Changes to a nanobody modelled against Rhodopirellula thioredoxin

The target is thioredoxin from Rhodopirellula, possibly a single domain of it.

Target sequence: MEEDKPLMVVVGAPWCPACETLKKTTIANMQNSGELDGVSVALVDRDAEPELAKTLMENEKMIPQIILYSKTEDGRWSRRKLTGYQPVQPVRSLIKRVTATLGRG

Starting nanobody, numbered sequentially along the chain: QVQLQESGGGLVQAGDSLRLSCAASGRTSSIIVIGWFRQAPGKEREFVAGILWPGGSTHYADFVKGRFTISRDNVKNTVYLQMNSLKPEDTAVYYCAAVALRPGGKLLRLLYYWGQGTQVTVSS

Computed backbone of the complex, before any changes:
């Protein structure tokens, strides 16, 4: 059975302090509080996965990036992105906007 | 958990076109990217093209220069590489690769799967 949860991809690199802070504080805190239970989260290392990272990042080169994919009721995909370090509130707002708009299929 | 089967390779003349297929089976709902790589004798494997499952964004290596197009058929779980204006330099074994999510606790891990490859030979 396929789950239509939003997919959040966090692109970063281990040498990037802002990327590590994002993962170890913002993402970890939201995971532990249950705020990411309705979201599939994948972490991508730009250096280990360069071609995957390029496909995900498109024209933007800055890391970290938080990219949220969600499938609308008509079957189309929506893509939204935050760049740079983000505290919890902007990430929370991003998720809420997507889940409220799409009805969490 | 994901199996990939390439097809469509063969021997063609320079300037010809060829379409490769990559059929995905198994736990295909977890795939986030499918792409093509190639390896010529004595050379390192190199990226050719990739297509993102969500949204269908594509990425091409610089050497493609608009000659190749990657596309997908969501119903058949198949990805295609349309190769036009083939050159002898395109001679290689072409591999399909998939990146998939593995369910695993709080954060999902990525898994890579590779096909066996299909030979493309372009004669002058």
């Amino acid at each position: 059975m396929e789950e239509d949860k939003p997919l959040m991809v966090v692109v970063g690199a281990p040498w990037c302090p802002a990327c590590e802070t994002l993962k170890k504080t913002t993402i970890a805190n939201m995971q532990n509080s249950g705020e990411l239970d309705g979201v599939s989260v994948a972490l991508v290392d730009r250096d280990a996965e360069p071609e995957l990272a390029k496909t995900l990042m498109e024209n933007e080169k800055m890391i970290p990036q938080i990219i949220l994919y969600s499938k609308t009721e008509d079957g189309r995909w929506s893509r939204r992105k935050l760049t740079g370090y983000q505290p919890v509130q902007p990430v929370r707002s991003l998720i809420k906007r997507v889940t409220a708009t799409l009805g969490r299929g | 958990q994901v199996q990939l089967q390439e097809s469509g390779g063969g021997l063609v003349q320079a300037g010809d076109s060829l379409r490769l297929s990559c059929a995905a089976s198994g736990r295909t709902s977890s795939i986030i990217v499918i792409g093509w790589f190639r390896q010529a004798p004595g050379k390192e494997r190199e990226f050719v093209a990739g297509i993102l499952w969500p949204g269908g964004s594509t990425h091409y290596a610089d050497f493609v220069k608009g000659r190749f197009t990657i596309s997908r058929d969501n119903v058949k779980n198949t990805v295609y590489l349309q190769m036009n204006s083939l050159k002898p330099e395109d001679t290689a074994v072409y591999y399909c690769a998939a990146v998939a999510l593995r369910p695993g606790g709080k954060l999902l891990r990525l898994l890579y799967y590779w096909g066996q490859g299909t030979q493309v030979t372009v004669s002058s």

No experimental data stand behind the structures or binding outcomes described here; all are computed predictions.

In the first trial, Val33Ala is predicted to make the starting nanobody a better binder. Val33, in CDR1, rests against the target's helical Leu52, which the smaller alanine only grazes. The binder's Ile32 gains contact with target Met1, while its Leu52 trades target Tyr69 for Thr55. Trimming the side chain may let the neighbouring loops settle more comfortably. Ala33 is carried forward.

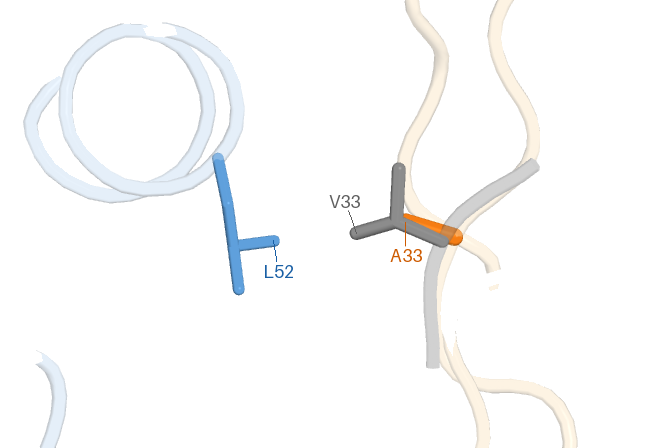
Val33Ala beside target Leu52, with the old side chain in gray, the new one in orange and target residues in blue. Each close-up shows one of several predicted models, with close polar atoms joined by dashes; the text follows the consensus of the predictions, so the two can differ.

For the His59Gln variant, modelled binding is level with the best design so far. Both CDR2 side chains lie against the target's helical Lys54 and Thr55, and glutamine adds hydrogen bonds to Thr55, including its backbone. Such bonds may do little more than replace those made with water. His59 stays.

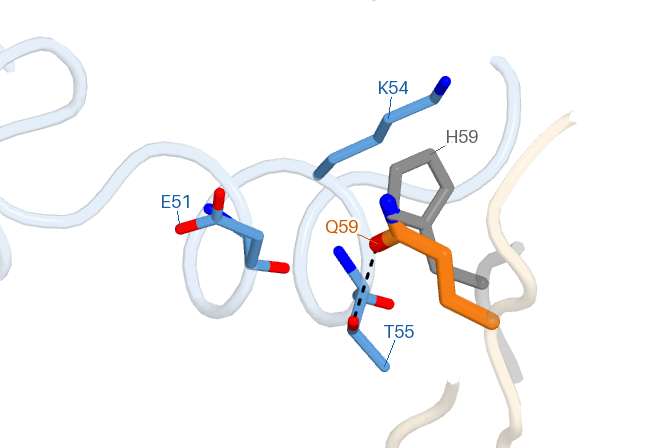
His59Gln with target Glu51, Lys54 and Thr55.

The Lys106Thr variant is predicted to perform on par with the best design so far. Lys106, in CDR3, touches the target's helical Gln31 and makes a backbone hydrogen bond with it. Threonine keeps the contact without the bond, suggesting that the bond contributes little. Elsewhere, binder His59 meets target Glu51 and binder Ile32 leaves target Met1. Lys106 is retained.

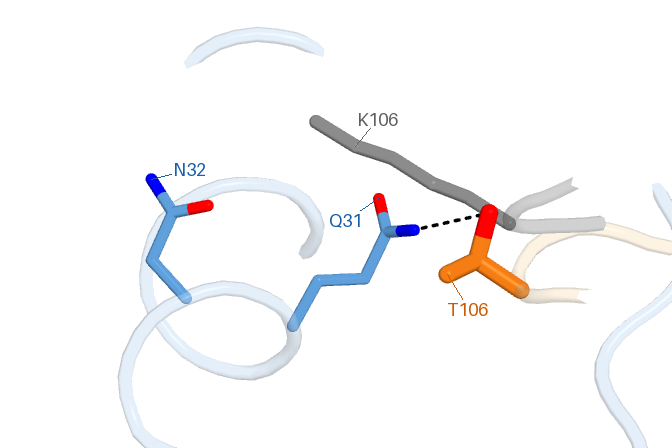
Lys106Thr with target Gln31 and Asn32.

With Ser57Tyr, the binder is expected to grip the target less well. Ser57, in CDR2, hydrogen-bonds to Glu58 in a target loop. Tyrosine gives up that bond and lies against target Tyr69 and Arg79, while binder Leu107 gains target Ile27. A small hydroxyl side chain seems to suit this spot better than a bulky ring, and the change is dropped.

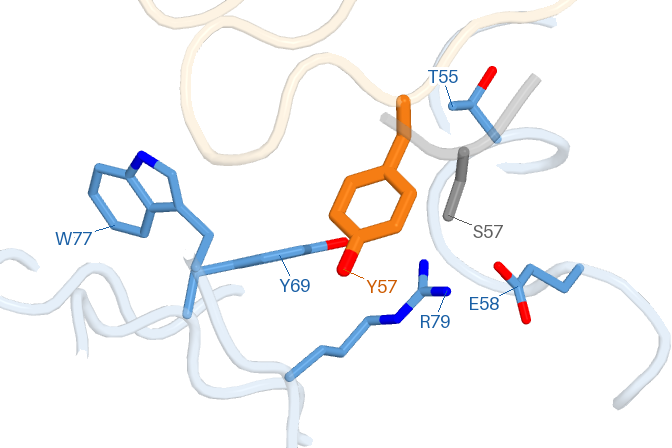
Ser57Tyr with target Glu58, Tyr69 and Arg79.

When Tyr112Arg is introduced, the predicted complex is tighter. Tyr112, in CDR3, touches and hydrogen-bonds to Glu49 in a target loop; arginine forms a salt bridge with it instead. Binder Leu107 also reaches target Ile27, and binder Leu108 adds a backbone hydrogen bond to target Leu43. Charge pairing and closer strand pairing plausibly outweigh the losses, which separate binder Ile32, Ser57 and Leu108 from target Met1, Glu58 and Ser40, respectively. Arg112 joins Ala33 in the best design so far.

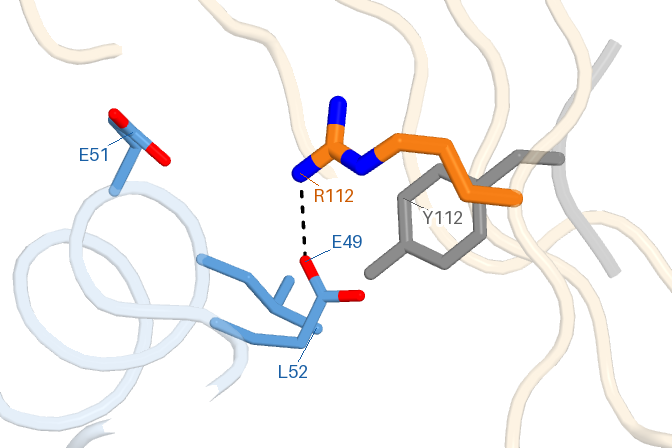
Tyr112Arg with target Glu49, Glu51 and Leu52.

Leu108Tyr is expected to leave the strength of the complex unchanged. This CDR3 position pairs backbone to backbone with Val41 and Leu43 of a target strand. Tyrosine preserves the pairing and adds contact with target Ser40 and Val41, so the backbone probably matters more here than extra side-chain surface. Leu108 stays.

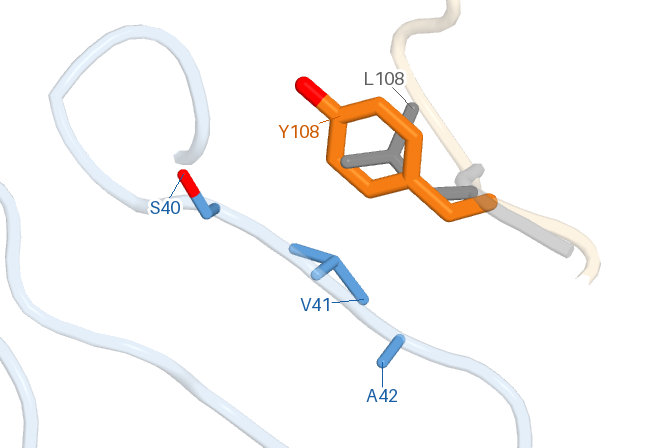
Leu108Tyr with target Ser40, Val41 and Ala42.

Against the best design so far, Leu110Phe is predicted to give a poorer binder. Leu110, in CDR3, touches target Val44, whereas phenylalanine extends across Ala42, Leu43, Val44 and Leu52. Binder Ile32 and Leu108 gain target Leu52 and Ala42, respectively, and binder Ser29 loses target Glu2. The broader contact does not explain the decline, though the ring may crowd the site. The change is discarded.

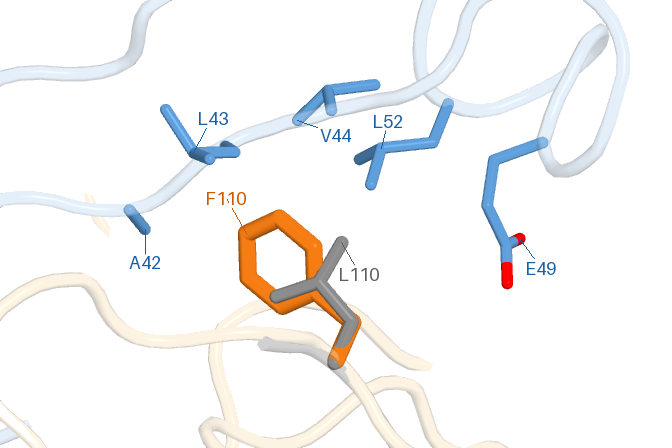
Leu110Phe with target Ala42, Leu43, Val44 and Leu52.

For Ser29Ala, the computed result is parity with the best design so far. Ser29, in CDR1, touches target Glu2; alanine instead meets Met1 and forms a backbone hydrogen bond with it. Chain ends are often mobile, so exchanging contacts there may count for little. Ser29 remains.

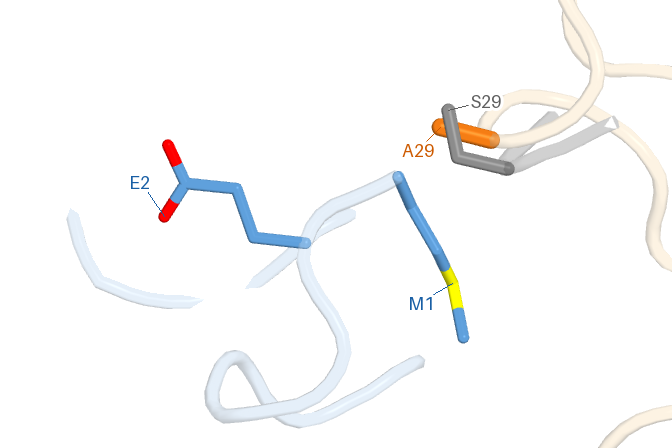
Ser29Ala with target Met1 and Glu2.

The Leu107Tyr variant is predicted to outperform the best design so far. Leu107, in CDR3, lies between the target's helical Ile27 and Gln31 and its strand residues Val41 and Leu43. Tyrosine keeps the hydrophobic partners but not Gln31, and its ring may fill the space between helix and strand more fully. Binder Ser57 regains its bond to target Glu58, binder Ser29 leaves target Glu2, and binder Leu108 gains target Ala42 while losing its backbone bond to Leu43. Tyr107 is carried forward.

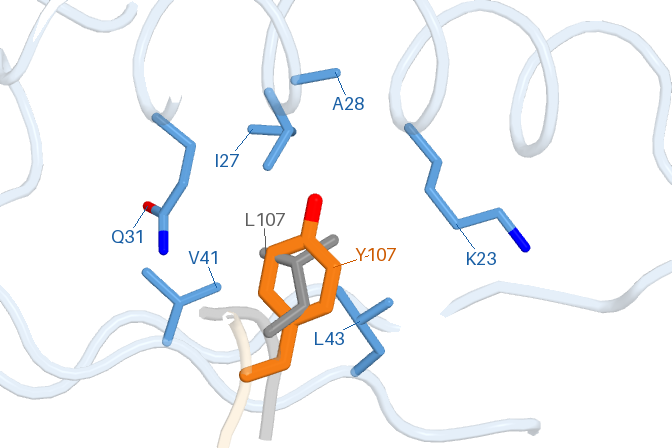
Leu107Tyr with target Ile27, Gln31, Val41 and Leu43.

With Leu52Gln, the binder's predicted grip is far worse. Its Leu52, in CDR2, rests on the target's helical Thr55 and Leu56. Glutamine keeps these contacts and hydrogen-bonds to target Tyr69, Arg79 and the Thr55 backbone, but the binder shifts its position, and its Val99 meets target Leu52. Placing a polar amide against a largely nonpolar patch may cost more than the bonds return. Leucine is kept.

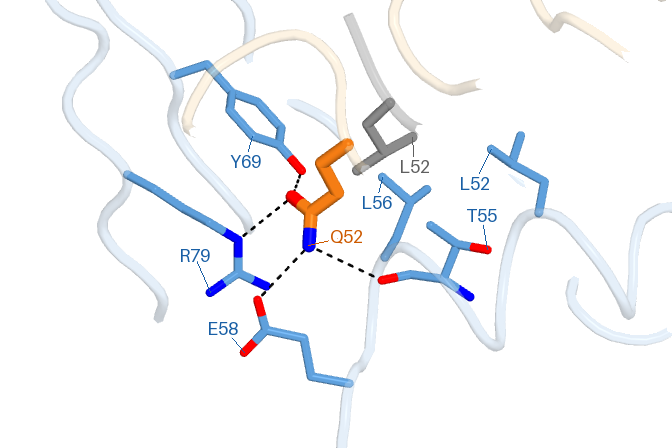
Binder Leu52Gln with target Thr55, Leu56, Tyr69 and Arg79.

When Leu52Phe is introduced into the binder, the modelled complex is weaker. The ring keeps target Leu56, loses Thr55 and reaches the target's Leu52 and Tyr69. Hydrophobic character alone is apparently insufficient, and the ring may be the wrong size or shape. This change is also dropped.

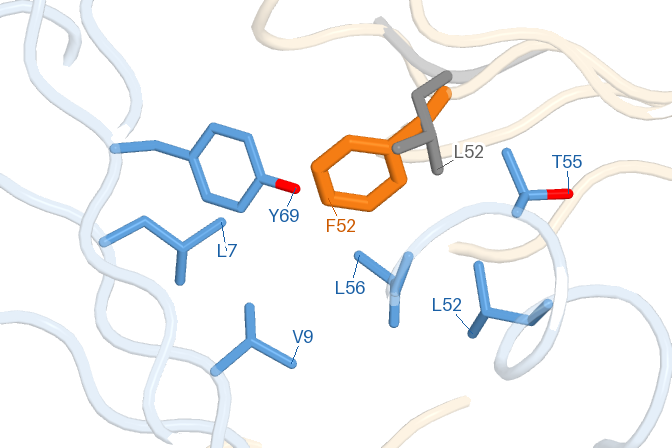
Binder Leu52Phe with target Leu52, Thr55, Leu56 and Tyr69.

Lys106Thr, tried again on the present best design, is expected to leave the complex about as strong as before. Lysine now hydrogen-bonds to target Asn32 as well as making its backbone bond with Gln31. Threonine retains only contact with Gln31, again suggesting that these bonds are dispensable. Lys106 stays.

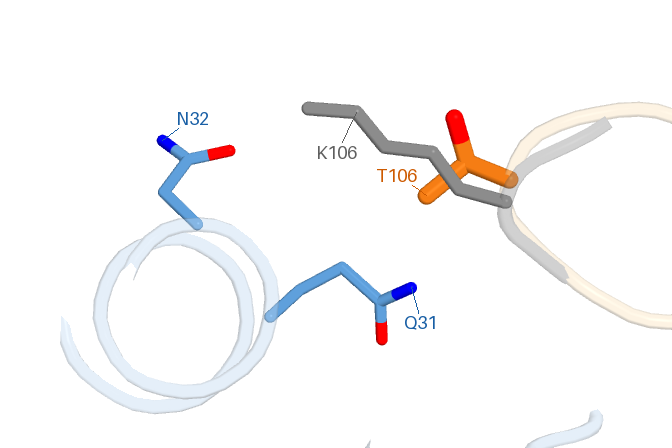
Lys106Thr with target Gln31 and Asn32.

Leu108Arg is predicted to leave the nanobody a poorer binder. Leucine covers target Ser40, Val41 and Ala42 and pairs with the Val41 backbone. Arginine keeps contact with Val41, bonds to the Leu43 backbone instead and forms a salt bridge with target Glu2. Binder Val99 gains target Leu52, but binder Ser57, Leu101 and Tyr107 lose target Glu58, Leu7 and Val41, respectively. A salt bridge near the chain end seems poor compensation for the disturbed packing, and Leu108 is retained.

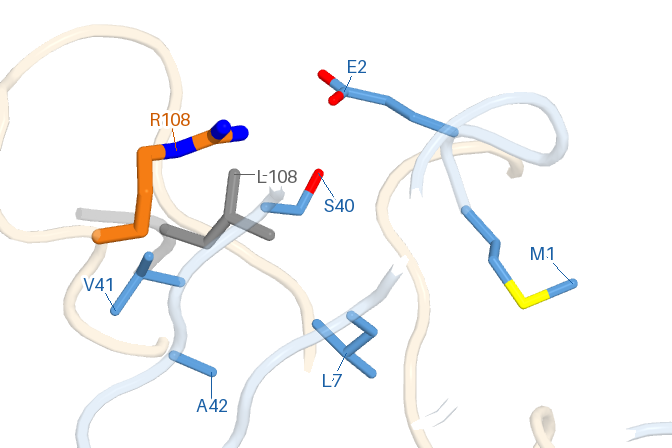
Leu108Arg with target Glu2, Ser40, Val41 and Ala42.

For Gly55Pro, the computed result is a large loss in binding relative to the best design so far. Gly55, in CDR2, only brushes target Trp77. Proline contacts target Tyr69, while the adjacent binder Pro54 loses that same partner. Glycine can adopt backbone angles closed to proline, so the change probably distorts the loop. Gly55 is kept.

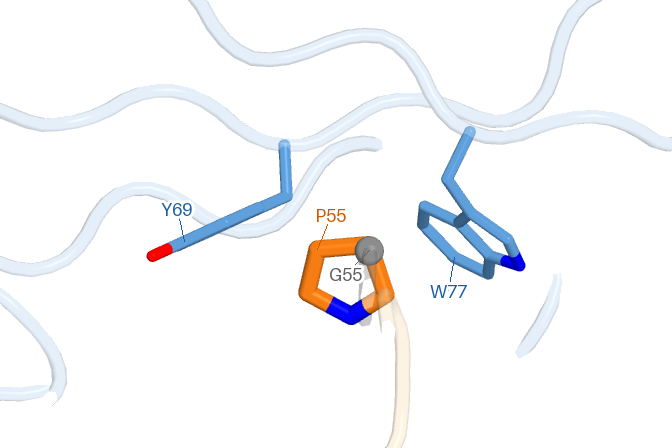
Gly55Pro with target Tyr69 and Trp77.

The binder's Leu52Val variant is predicted to perform on par with the best design so far. Valine keeps leucine's contacts with target Thr55 and Leu56, and binder Ser57 settles against target Glu58. A smaller aliphatic side chain appears adequate but offers no advantage, so leucine stays.

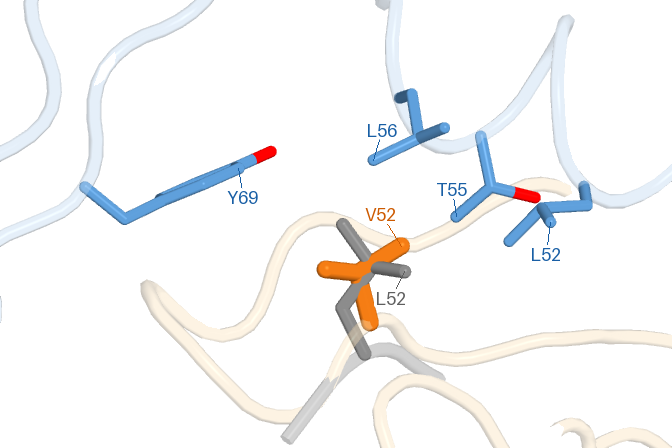
Binder Leu52Val with target Thr55, Leu56 and Tyr69.

With Thr58Asn, the binder is expected to grip the target about as well as before. Both side chains at this CDR2 position make only glancing contact with target Thr55, which probably leaves little to gain or lose. Thr58 remains.

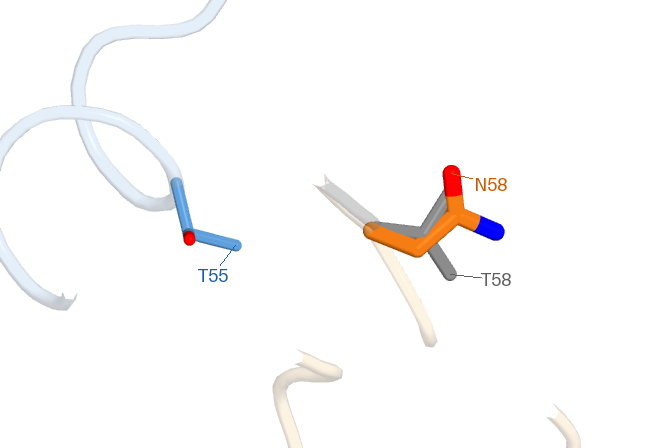
Thr58Asn beside target Thr55.

When Leu110Pro is introduced, the predicted complex is tighter. Leu110 now touches target Val44 and Glu49, and proline keeps only Glu49. Binder Arg112 adds a salt bridge to target Glu51, binder Tyr107 gains target Gln31, and binder Leu108 recovers its backbone bond to target Leu43, although binder Lys106 loses its backbone bond with Gln31. In contrast to the bulky phenylalanine, a compact, rigid residue may hold CDR3 in a shape that serves its neighbours. Pro110 is carried forward.

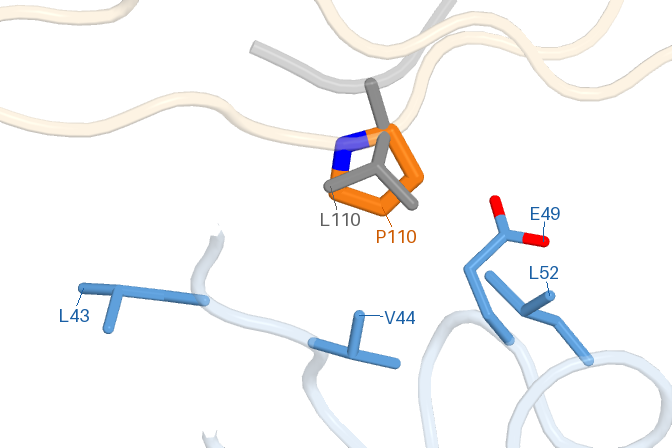
Leu110Pro with target Leu43, Val44 and Glu49.

Thr58His is expected to leave binding essentially unchanged. Like threonine and asparagine, histidine only skims target Thr55, consistent with a position at the margin of the interface. Thr58 is retained.

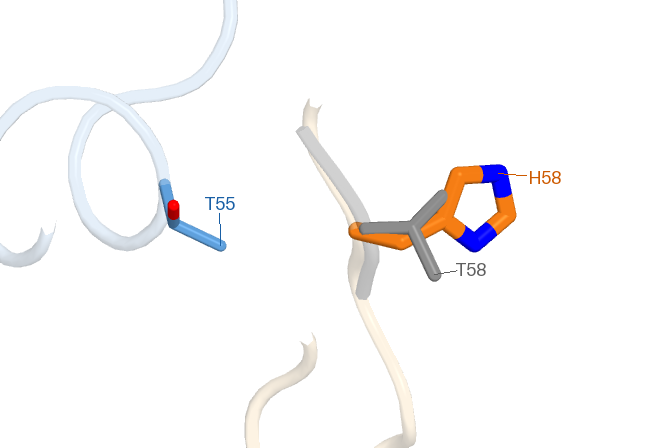
Thr58His beside target Thr55.

Against the best design so far, the binder's Leu52Ile change is predicted to weaken binding. Leucine here touches target Leu56 and Tyr69; isoleucine touches Thr55 and Leu56, and binder Lys106 loses its bond to target Asn32. These contacts do not readily explain the result, since valine had the same partners without penalty in an earlier design. The site may be sensitive to exact shape, and leucine stays.

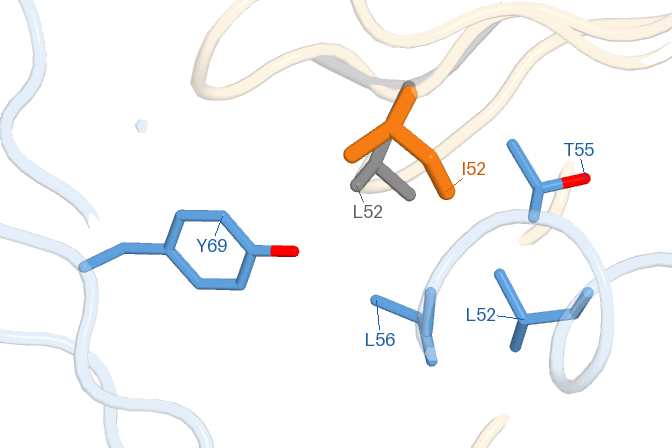
Binder Leu52Ile with target Thr55, Leu56 and Tyr69.

The best design overall carries Val33Ala, Leu107Tyr, Leu110Pro and Tyr112Arg. It is predicted to bind far better than the starting nanobody, with a confidently modelled interface.

Final sequence: QVQLQESGGGLVQAGDSLRLSCAASGRTSSIIAIGWFRQAPGKEREFVAGILWPGGSTHYADFVKGRFTISRDNVKNTVYLQMNSLKPEDTAVYYCAAVALRPGGKYLRPLRYWGQGTQVTVSS

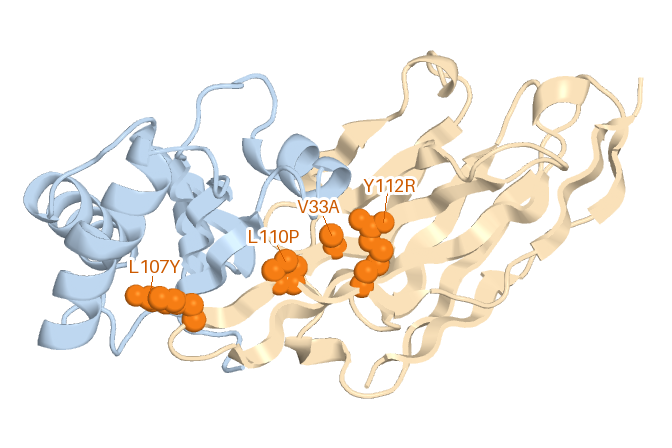
The final complex, with the target in pale blue, the binder in pale orange and side chains that differ from the start as orange spheres.

The predictions favor a CDR3 that pairs with the target's Val41 to Leu43 strand through the backbone of binder position 108, where leucine or tyrosine serves. They favor tyrosine at 107 against target Ile27, Gln31, Val41 and Leu43, a compact proline at 110, and arginine at 112 facing target Glu49 and Glu51. Binder Leu101 adds hydrophobic contact with target Leu7 and Ala42, and framework Phe37 and Phe47 rest against target Glu51.

In CDR2, the predictions favor leucine, or perhaps valine, at 52 against target Leu56, Pro54 beside target Tyr69 and Trp77, a flexible glycine at 55 and a small serine at 57 near target Glu58. In CDR1, alanine is preferred to valine at 33. Binder positions 29, 58, 59 and 106 tolerate the substitutions tried. The models argue against glutamine, phenylalanine or isoleucine at 52, proline at 55, aromatic bulk at 57 or 110, and arginine at 108; added contacts or hydrogen bonds alone do not reliably improve predicted binding.